# Reshaping a minibinder against an IrrE-like domain

The surface to picture is a patch of helices and connecting loops, where hydrophobic side chains lie among charged ones. It belongs to the IrrE N-terminal-like domain-containing protein of Williamsia sp. D3, and our 78-residue minibinder covered it with two helices. Every structure and binding verdict here came from computation rather than experiment.

The target sequence: MPSQRWHPWRTLRTRYPEVRVITTVRLPKGLHGYREGATIWISSALNQRQRRCALTHELFHYERAAFPITHAEELIVRRLTACQLITIDELAAAFRWRHDSCEQMAEELWVTRDILADRLHFLDPIEVAELEDALGDDWTQGAL

The starting binder: MTKEEKASELILEAFKLLLKIRKKLKKKYKDDPKKADELISDAYKYISKAVENYYENDNLEPLKKVIKTFREILKILD

Here is the predicted structure of the unmutated complex.
Amino acid sequence: MPSQRWHPWRTLRTRYPEVRVITTVRLPKGLHGYREGATIWISSALNQRQRRCALTHELFHYERAAFPITHAEELIVRRLTACQLITIDELAAAFRWRHDSCEQMAEELWVTRDILADRLHFLDPIEVAELEDALGDDWTQGAL
Amino acid sequence: MTKEEKASELILEAFKLLLKIRKKLKKKYKDDPKKADELISDAYKYISKAVENYYENDNLEPLKKVIKTFREILKILD
Repeated sequence: MPSQRWHPWRTLRTRYPEVRVITTVRLPKGLHGYREGATIWISSALNQRQRRCALTHELFHYERAAFPITHAEELIVRRLTACQLITIDELAAAFRWRHDSCEQMAEELWVTRDILADRLHFLDPIEVAELEDALGDDWTQGAL
Repeated sequence: MTKEEKASELILEAFKLLLKIRKKLKKKYKDDPKKADELISDAYKYISKAVENYYENDNLEPLKKVIKTFREILKILD
């Protein structure tokens, strides 16, 4: 597990000591995390990689404190979450290492598939240029 | 494979094809880099619209069409 990847626990401990994180079996089917006020519930069914992603997502909802949470607000939080968890340099490194499987790339980045998909979706043209510069000419899958 | 898992694979594939297209466009239009950038931006927007369609309509077909189209573009650029 890469020792220098960002993780929400440091932010919670230092900036938001009032926030309680509770692991539970009682979340509705398919729901990884939920927040009400300063309490964040995380599904006990999640592995640590999924937990990192779910906790980050709920932390951004806490920081933004929007109510009600609209579709537009959810998209903002998804963008913030993906960009926090995956830097352009990390994305480039994952492409150079393994780019033939979404799951393997997500594992390398220590995120879930949906976070990787969101990161790709939210790339803008400037970030694409930065990514290509970081990839260089030795990108190893597929001759052009 | 769930529909969500399939969508993530299609998004990754579309982006990989975009990177290949970008490289060939930059080579083809080396004397007109603004034209290359415009075409690359158009290709990116095409992916983005297909992803938004999936999220709005739970429909993978626009993503599949992007991939088919990008593969055809790569053949033309070769």

The binder's first helix ran from target R113, past F95 and L120, to E132 and W139, while its second lay beside target H121 and V128. A script chose the changes. Each trial was compared with the best design so far, which I'll call the reference.

## Trial 1: K16L/V51P

We began with binder K16, on the first helix, which touched target F95 and W139 and hydrogen-bonded to the H99 backbone, and binder V51, on the second, which met target H121. With the reference as the baseline, K16L/V51P kept predicted affinity about level and was not retained. Leucine lost the hydrogen bond but touched all three neighbours. Proline still met H121, with no evident net cost despite its tendency to disrupt helices.

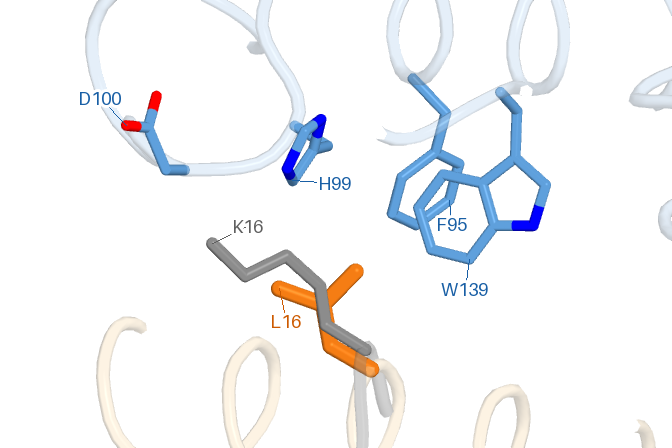
K16L near target F95, H99 and W139, with the old side chain gray, the new one orange and target residues blue. Here and below, any dashes link polar atoms that lie close in one sampled model; the text follows the consensus of the predictions, so the two can differ.

## Trial 2: E4M/L19R/R22M

Along the first helix, binder E4 sat near the like-charged target D114, L19 touched target W139, and R22 formed a salt bridge with target E132. In the prediction, E4M/L19R/R22M seemed to bind far less strongly than the reference. No reliable placement emerged. I suspect the charge that replaced L19, though the three changes cannot be separated.

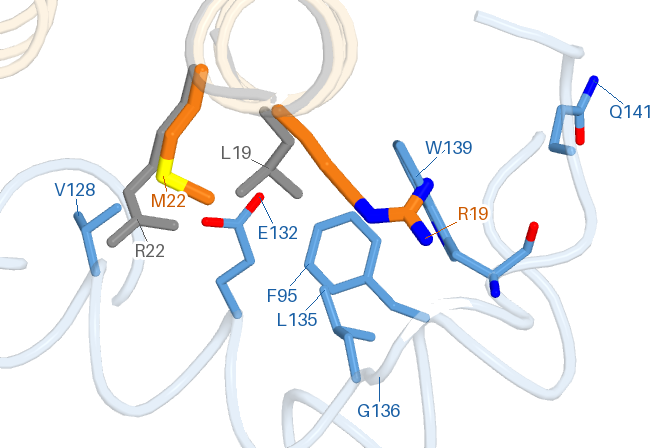
L19R and R22M overlaid on the reference pose, near target F95, E132 and W139.

## Trial 3: Y44F

On the second helix, binder Y44 hydrogen-bonded to the backbone of target L123 and touched L123, D124 and V128. According to the structural model, Y44F left binding essentially unaffected, so tyrosine stayed. Phenylalanine held only the V128 contact, which suggests that the hydroxyl's bond contributed little.

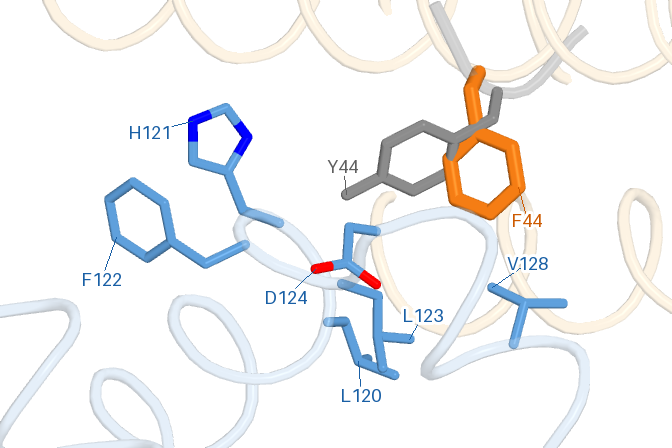
Y44F beside target L123, D124 and V128.

## Trial 4: L12R/Y55Q

Binder L12, on the first helix, nestled among target F95, C102, M105 and L120. Binder Y55, on the second, hydrogen-bonded to target R78 and D118. When L12R/Y55Q was introduced, the computed verdict was severe impairment. The binder found no convincing position. Forcing a charge into a hydrophobic pocket was a likely cause, although losing the tyrosine may also have mattered.

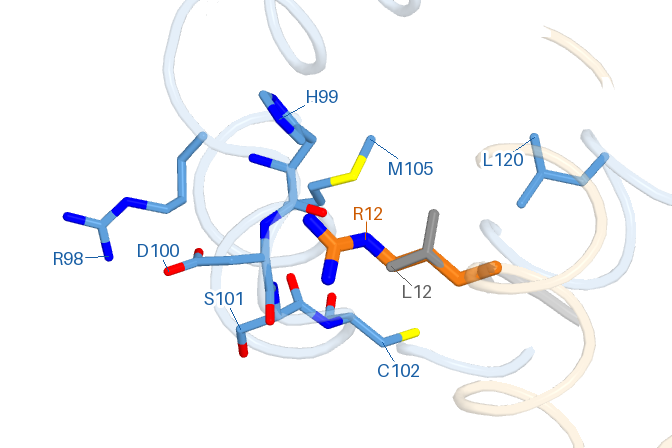
L12R overlaid on the reference pose, near target C102, M105 and L120.

## Trial 5: E5H/L12T

That same pocket leucine now changed alongside binder E5, which rested against target R113. E5H/L12T was expected to weaken binding greatly. Histidine hydrogen-bonded to R113, but threonine, while touching target C102, L116 and L120, missed F95 and M105. A small polar side chain probably filled the pocket poorly.

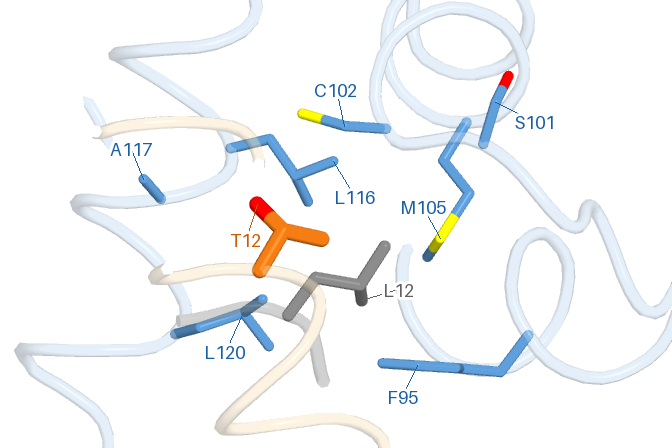
L12T among target F95, C102, M105 and L120.

## Trial 6: E4D/K23S

Binder E4 lay near target D114, while K23, far along the same helix, grazed target E132 and D137. When E4D/K23S was introduced, predicted binding weakened. Aspartate made no lasting contact, serine reached target T140, and binder K16 left target W139. These small shifts offered no clear explanation.

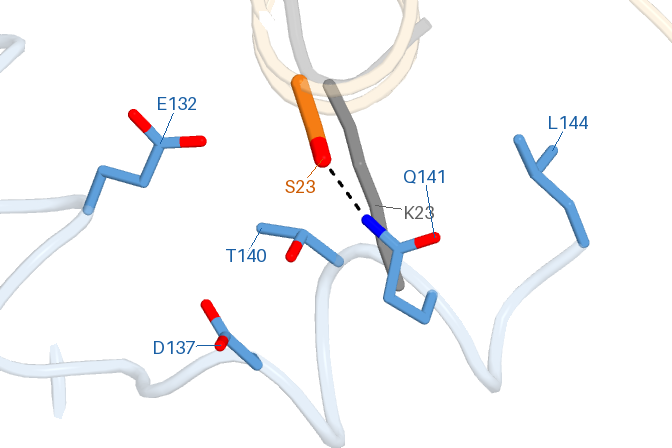
K23S near target E132, D137 and T140.

## Trial 7: E52K

Here the charge was reversed at binder E52, a second-helix residue that only brushed target H121. Relative to the reference, E52K lowered predicted affinity. Lysine found no steady partner. The cause may have been electrostatic, but the contacts did not settle it.

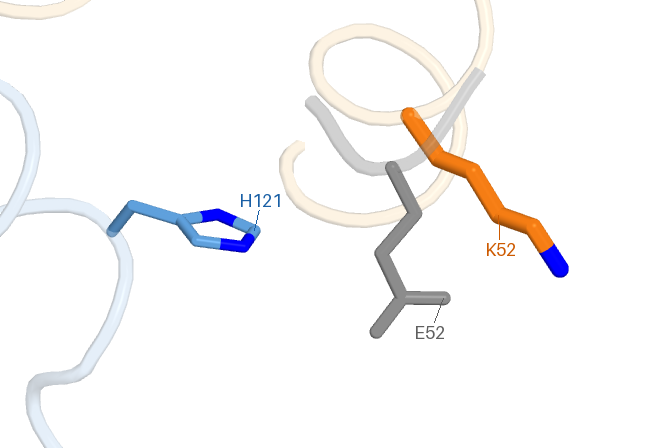
E52K beside target H121.

## Trial 8: R22Y

Binder R22 lay against target A129 and E132, forming a salt bridge with the latter. As modelled, the R22Y variant appeared to bind far more strongly, and it became the reference.

The ring spread across target V128, A129 and E132, and binder L19 gained contacts with target L131, E132 and L135. My inference is that a broad aromatic face, with closer packing along this target helix, was worth more than an exposed salt bridge.

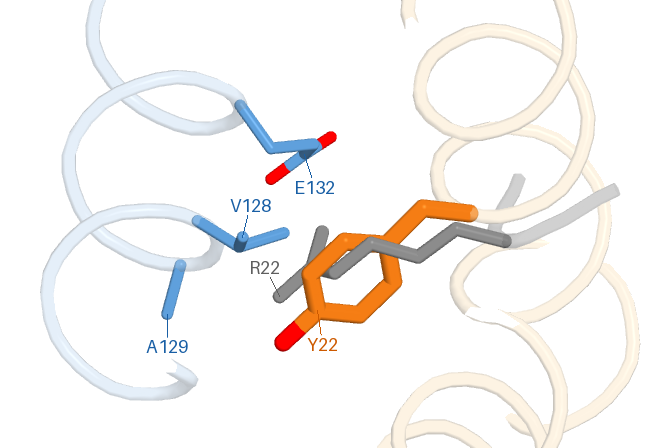
R22Y against target V128, A129 and E132.

## Trial 9: V51R

Back on the second helix, binder V51 leaned on target H121. According to the structural model, V51R sharply decreased binding. Yet arginine kept that contact and added hydrogen bonds to the backbone of target L120 and H121. Perhaps accommodating a long, charged side chain cost more than those bonds returned; compact proline had been tolerated here.

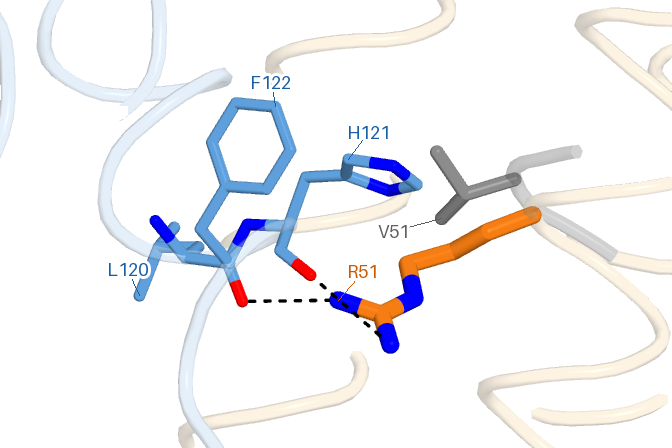
V51R near target L120, H121 and F122.

## Trial 10: F15Y/K16R/L74A

In the first helix, binder F15 touched target L120 and L123, and K16 now touched target F95. Binder L74, on the third helix, had no regular target partner. For F15Y/K16R/L74A, the computed verdict was improvement, and all three changes entered the reference.

Tyrosine kept the ring's contacts and added a hydrogen bond to the target L120 backbone, while arginine lay against target W139. Adding a bond without sacrificing packing plausibly helped, but no change was tested alone.

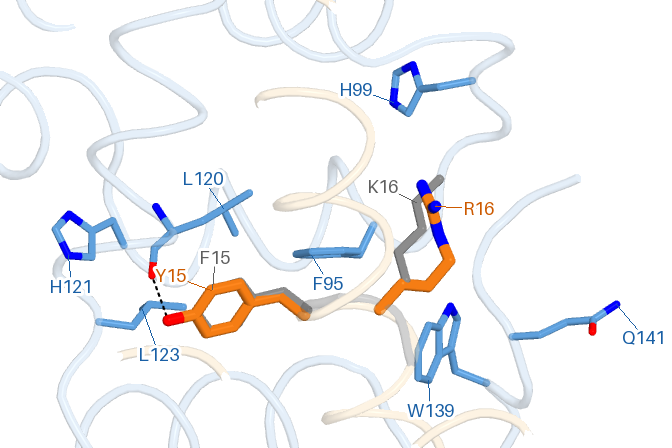
F15Y and K16R near target F95, L120, L123 and W139.

## Trial 11: Y22D/Y44D

Two binder tyrosines shared target V128, with Y22 also covering target A129 and E132, and Y44 target L123 and P125. Y22D/Y44D was expected to weaken binding severely. The complex was too uncertain to interpret. Short acidic side chains presumably lost the rings' packing and faced repulsion from an already acidic surface.

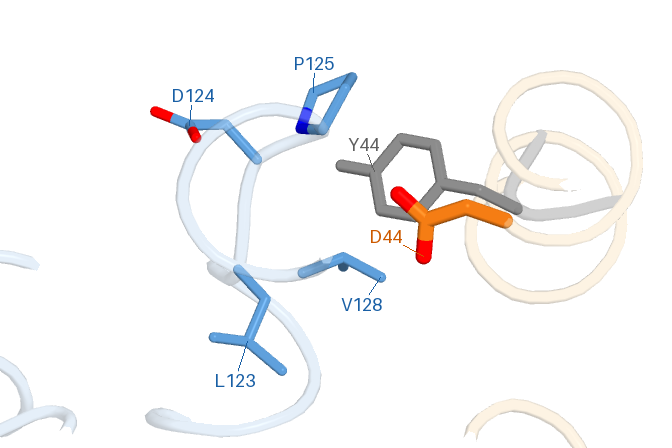
Y44D overlaid on the reference pose, beside target L123, D124, P125 and V128.

## Trial 12: L19A/I40V

By now binder L19 was surrounded by target F95, L131, E132, L135 and W139, whereas I40, on the binder's second helix, skimmed target V128. With L19A/I40V introduced, predicted binding fell steeply. No dependable arrangement remained. Both side chains shrank, but the leucine's extensive contacts make it my main suspect.

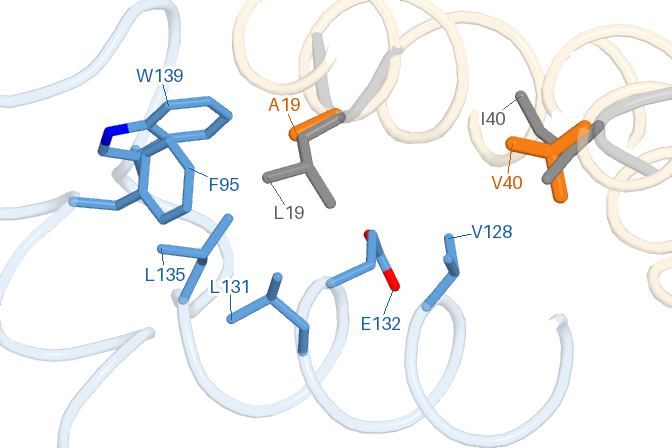
L19A and I40V overlaid on the reference pose, near target F95, V128, L131 and W139.

## Trial 13: S8Q/Y44H

Binder S8, early in the first helix, touched target C102 and R113, while Y44 still bonded to the target L123 backbone. Against the reference, S8Q/Y44H raised predicted affinity, and both changes were carried forward. Glutamine hydrogen-bonded to target R113 and reached A117. Histidine preserved the backbone bond and touched target L123, D124 and V128. Either change, or both, could have improved the fit.

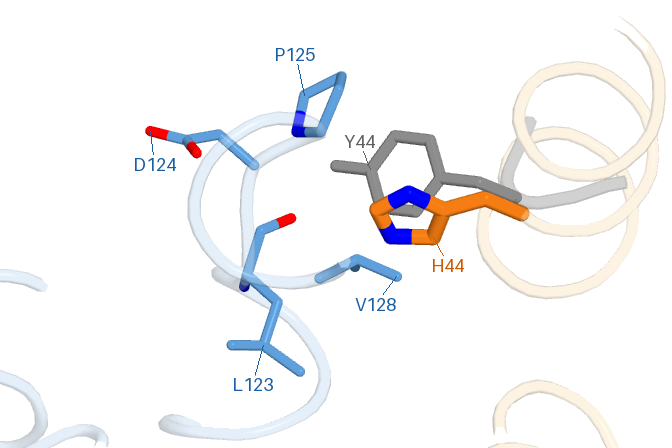
Y44H beside target L123, D124 and V128.

## Trial 14: Y15D/Y22R

Binder Y15 sat against target L120 and L123, and Y22 against target V128, A129 and E132. In the model, Y15D/Y22R seemed to bind much less strongly than the reference. The binder moved, placing the aspartate by target N47 and Q48 and leaving the arginine without a stable partner. Losing both rings probably undermined the original site.

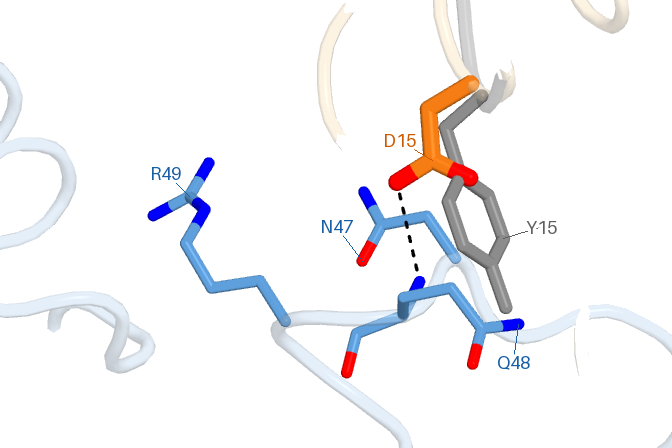
Y15D near target N47, Q48 and R49, with the reference binder overlaid on the variant's pose.

## Trial 15: E9D/K23R/E52T

Binder E9 engaged target S101, C102 and R113. Binder K23 now bonded to target E132 and G136, and E52 to target H121. According to the structural model, E9D/K23R/E52T left binding about the same, so the reference stood. Aspartate kept the R113 salt bridge and arginine the one to E132, while threonine scarcely reached H121. Conserving those charge pairs may have cushioned the other losses.

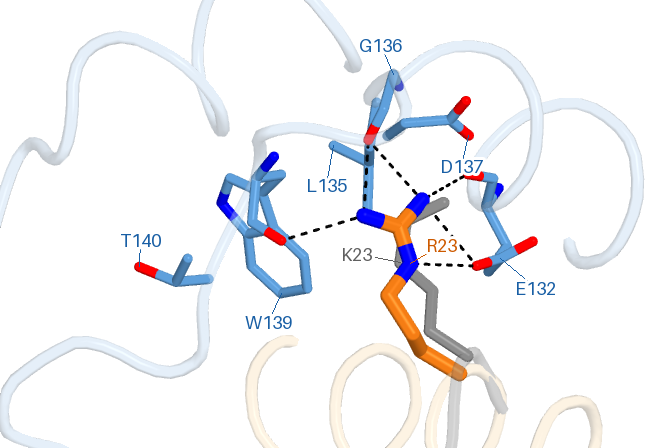
K23R near target E132, G136 and W139.

## Trial 16: Y22R

Binder Y22, lying across target V128, A129 and E132, now reverted to arginine on its own. The computed verdict for Y22R was impairment. The E132 salt bridge returned, but the V128 contact went, and binder L19 lost touch with target E132. Again, ring packing apparently suited this spot better than charge pairing.

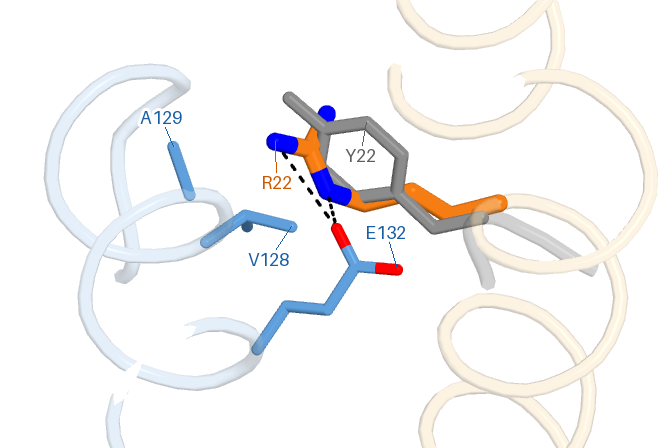
Y22R against target V128, A129 and E132.

## Trial 17: Q8L/K23E/H44L

Binder Q8 hydrogen-bonded to target R113, K23 paired with target E132, and H44 bonded to the target L123 backbone. Q8L/K23E/H44L was expected to weaken binding substantially. Both leucines found contacts but lost the hydrogen bonds, and glutamate landed near target E132, D137 and D138. Repulsion among those acids was a likely contributor.

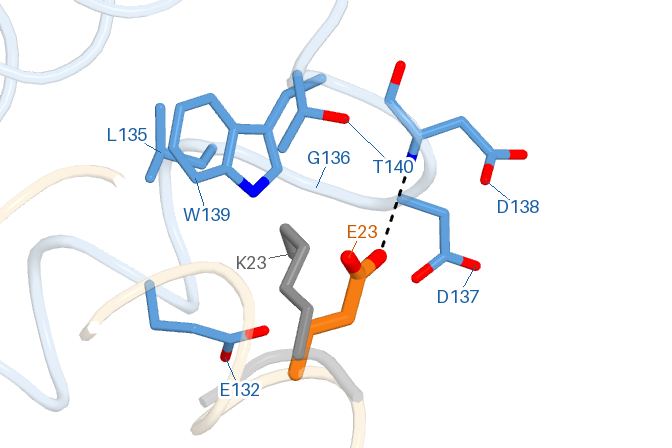
K23E near target E132, D137 and D138.

## Trial 18: Q8N/L19F

Binder Q8 touched target R113 and A117, and L19 occupied the hollow around target F95, L131 and W139. When Q8N/L19F was introduced, predicted binding stayed about the same, and neither change was kept. Asparagine hydrogen-bonded to target D114, while phenylalanine retained leucine's neighbours and added target V128. The hollow apparently had room for a larger hydrophobic group.

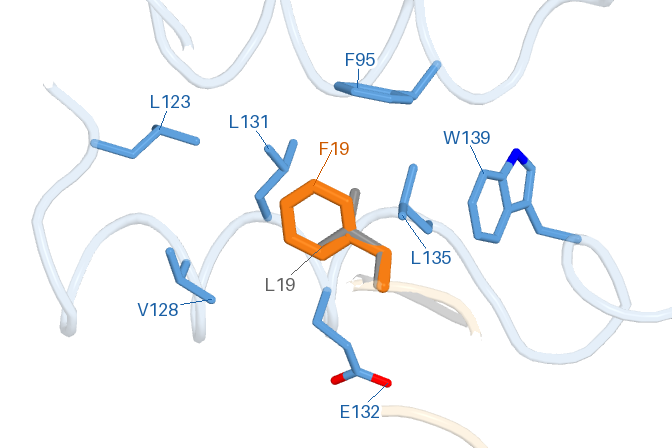
L19F among target F95, V128, L131, L135 and W139.

## Trial 19: K20V

Binder K20, on the first helix, rested against target W139 and L144. Compared with the reference, K20V kept predicted affinity near baseline and was not adopted. Valine touched only W139, suggesting that neither the charge nor the L144 contact mattered much.

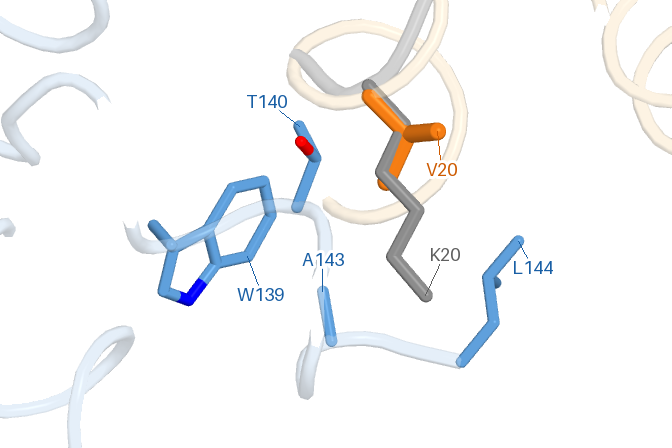
K20V beside target W139 and L144.

## What this target wants

The best design came from trial 13. It carried S8Q/F15Y/K16R/R22Y/Y44H/L74A and was predicted to bind far better than the start, with a confidently modelled interface.

Its sequence: MTKEEKAQELILEAYRLLLKIYKKLKKKYKDDPKKADELISDAHKYISKAVENYYENDNLEPLKKVIKTFREIAKILD

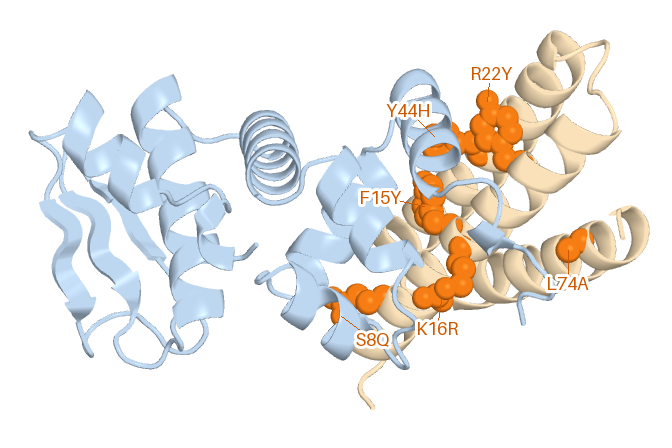
The final complex, with the target pale blue, the binder pale orange and side chains that differ from the start as orange spheres.

So what should you take away? The predictions favored a hydrophobic and aromatic stripe along the binder's first helix: leucine at 12 for the pocket by target F95 and M105, a ring at 15 against target L120 and L123, and leucine or phenylalanine at 19 by target L131 and W139. Tyrosine at binder position 22, across target V128 and A129, had the cleanest support, having been tested alone in both directions.

Around that stripe, they favored a hydrogen-bonding side chain at binder position 8 and an acid at 9, both near target R113, and a positive charge at 23 facing target E132. On the binder's second helix, they accepted several rings at 44, preferred a compact residue at 51, and ranked glutamate above lysine at 52.

They argued against shrinking or charging the stripe and against placing acids beside the target's acidic stretch, although much of that evidence came from combined changes. And as arginine at binder positions 22 and 51 showed, an added salt bridge or hydrogen bond could still accompany weaker predicted binding.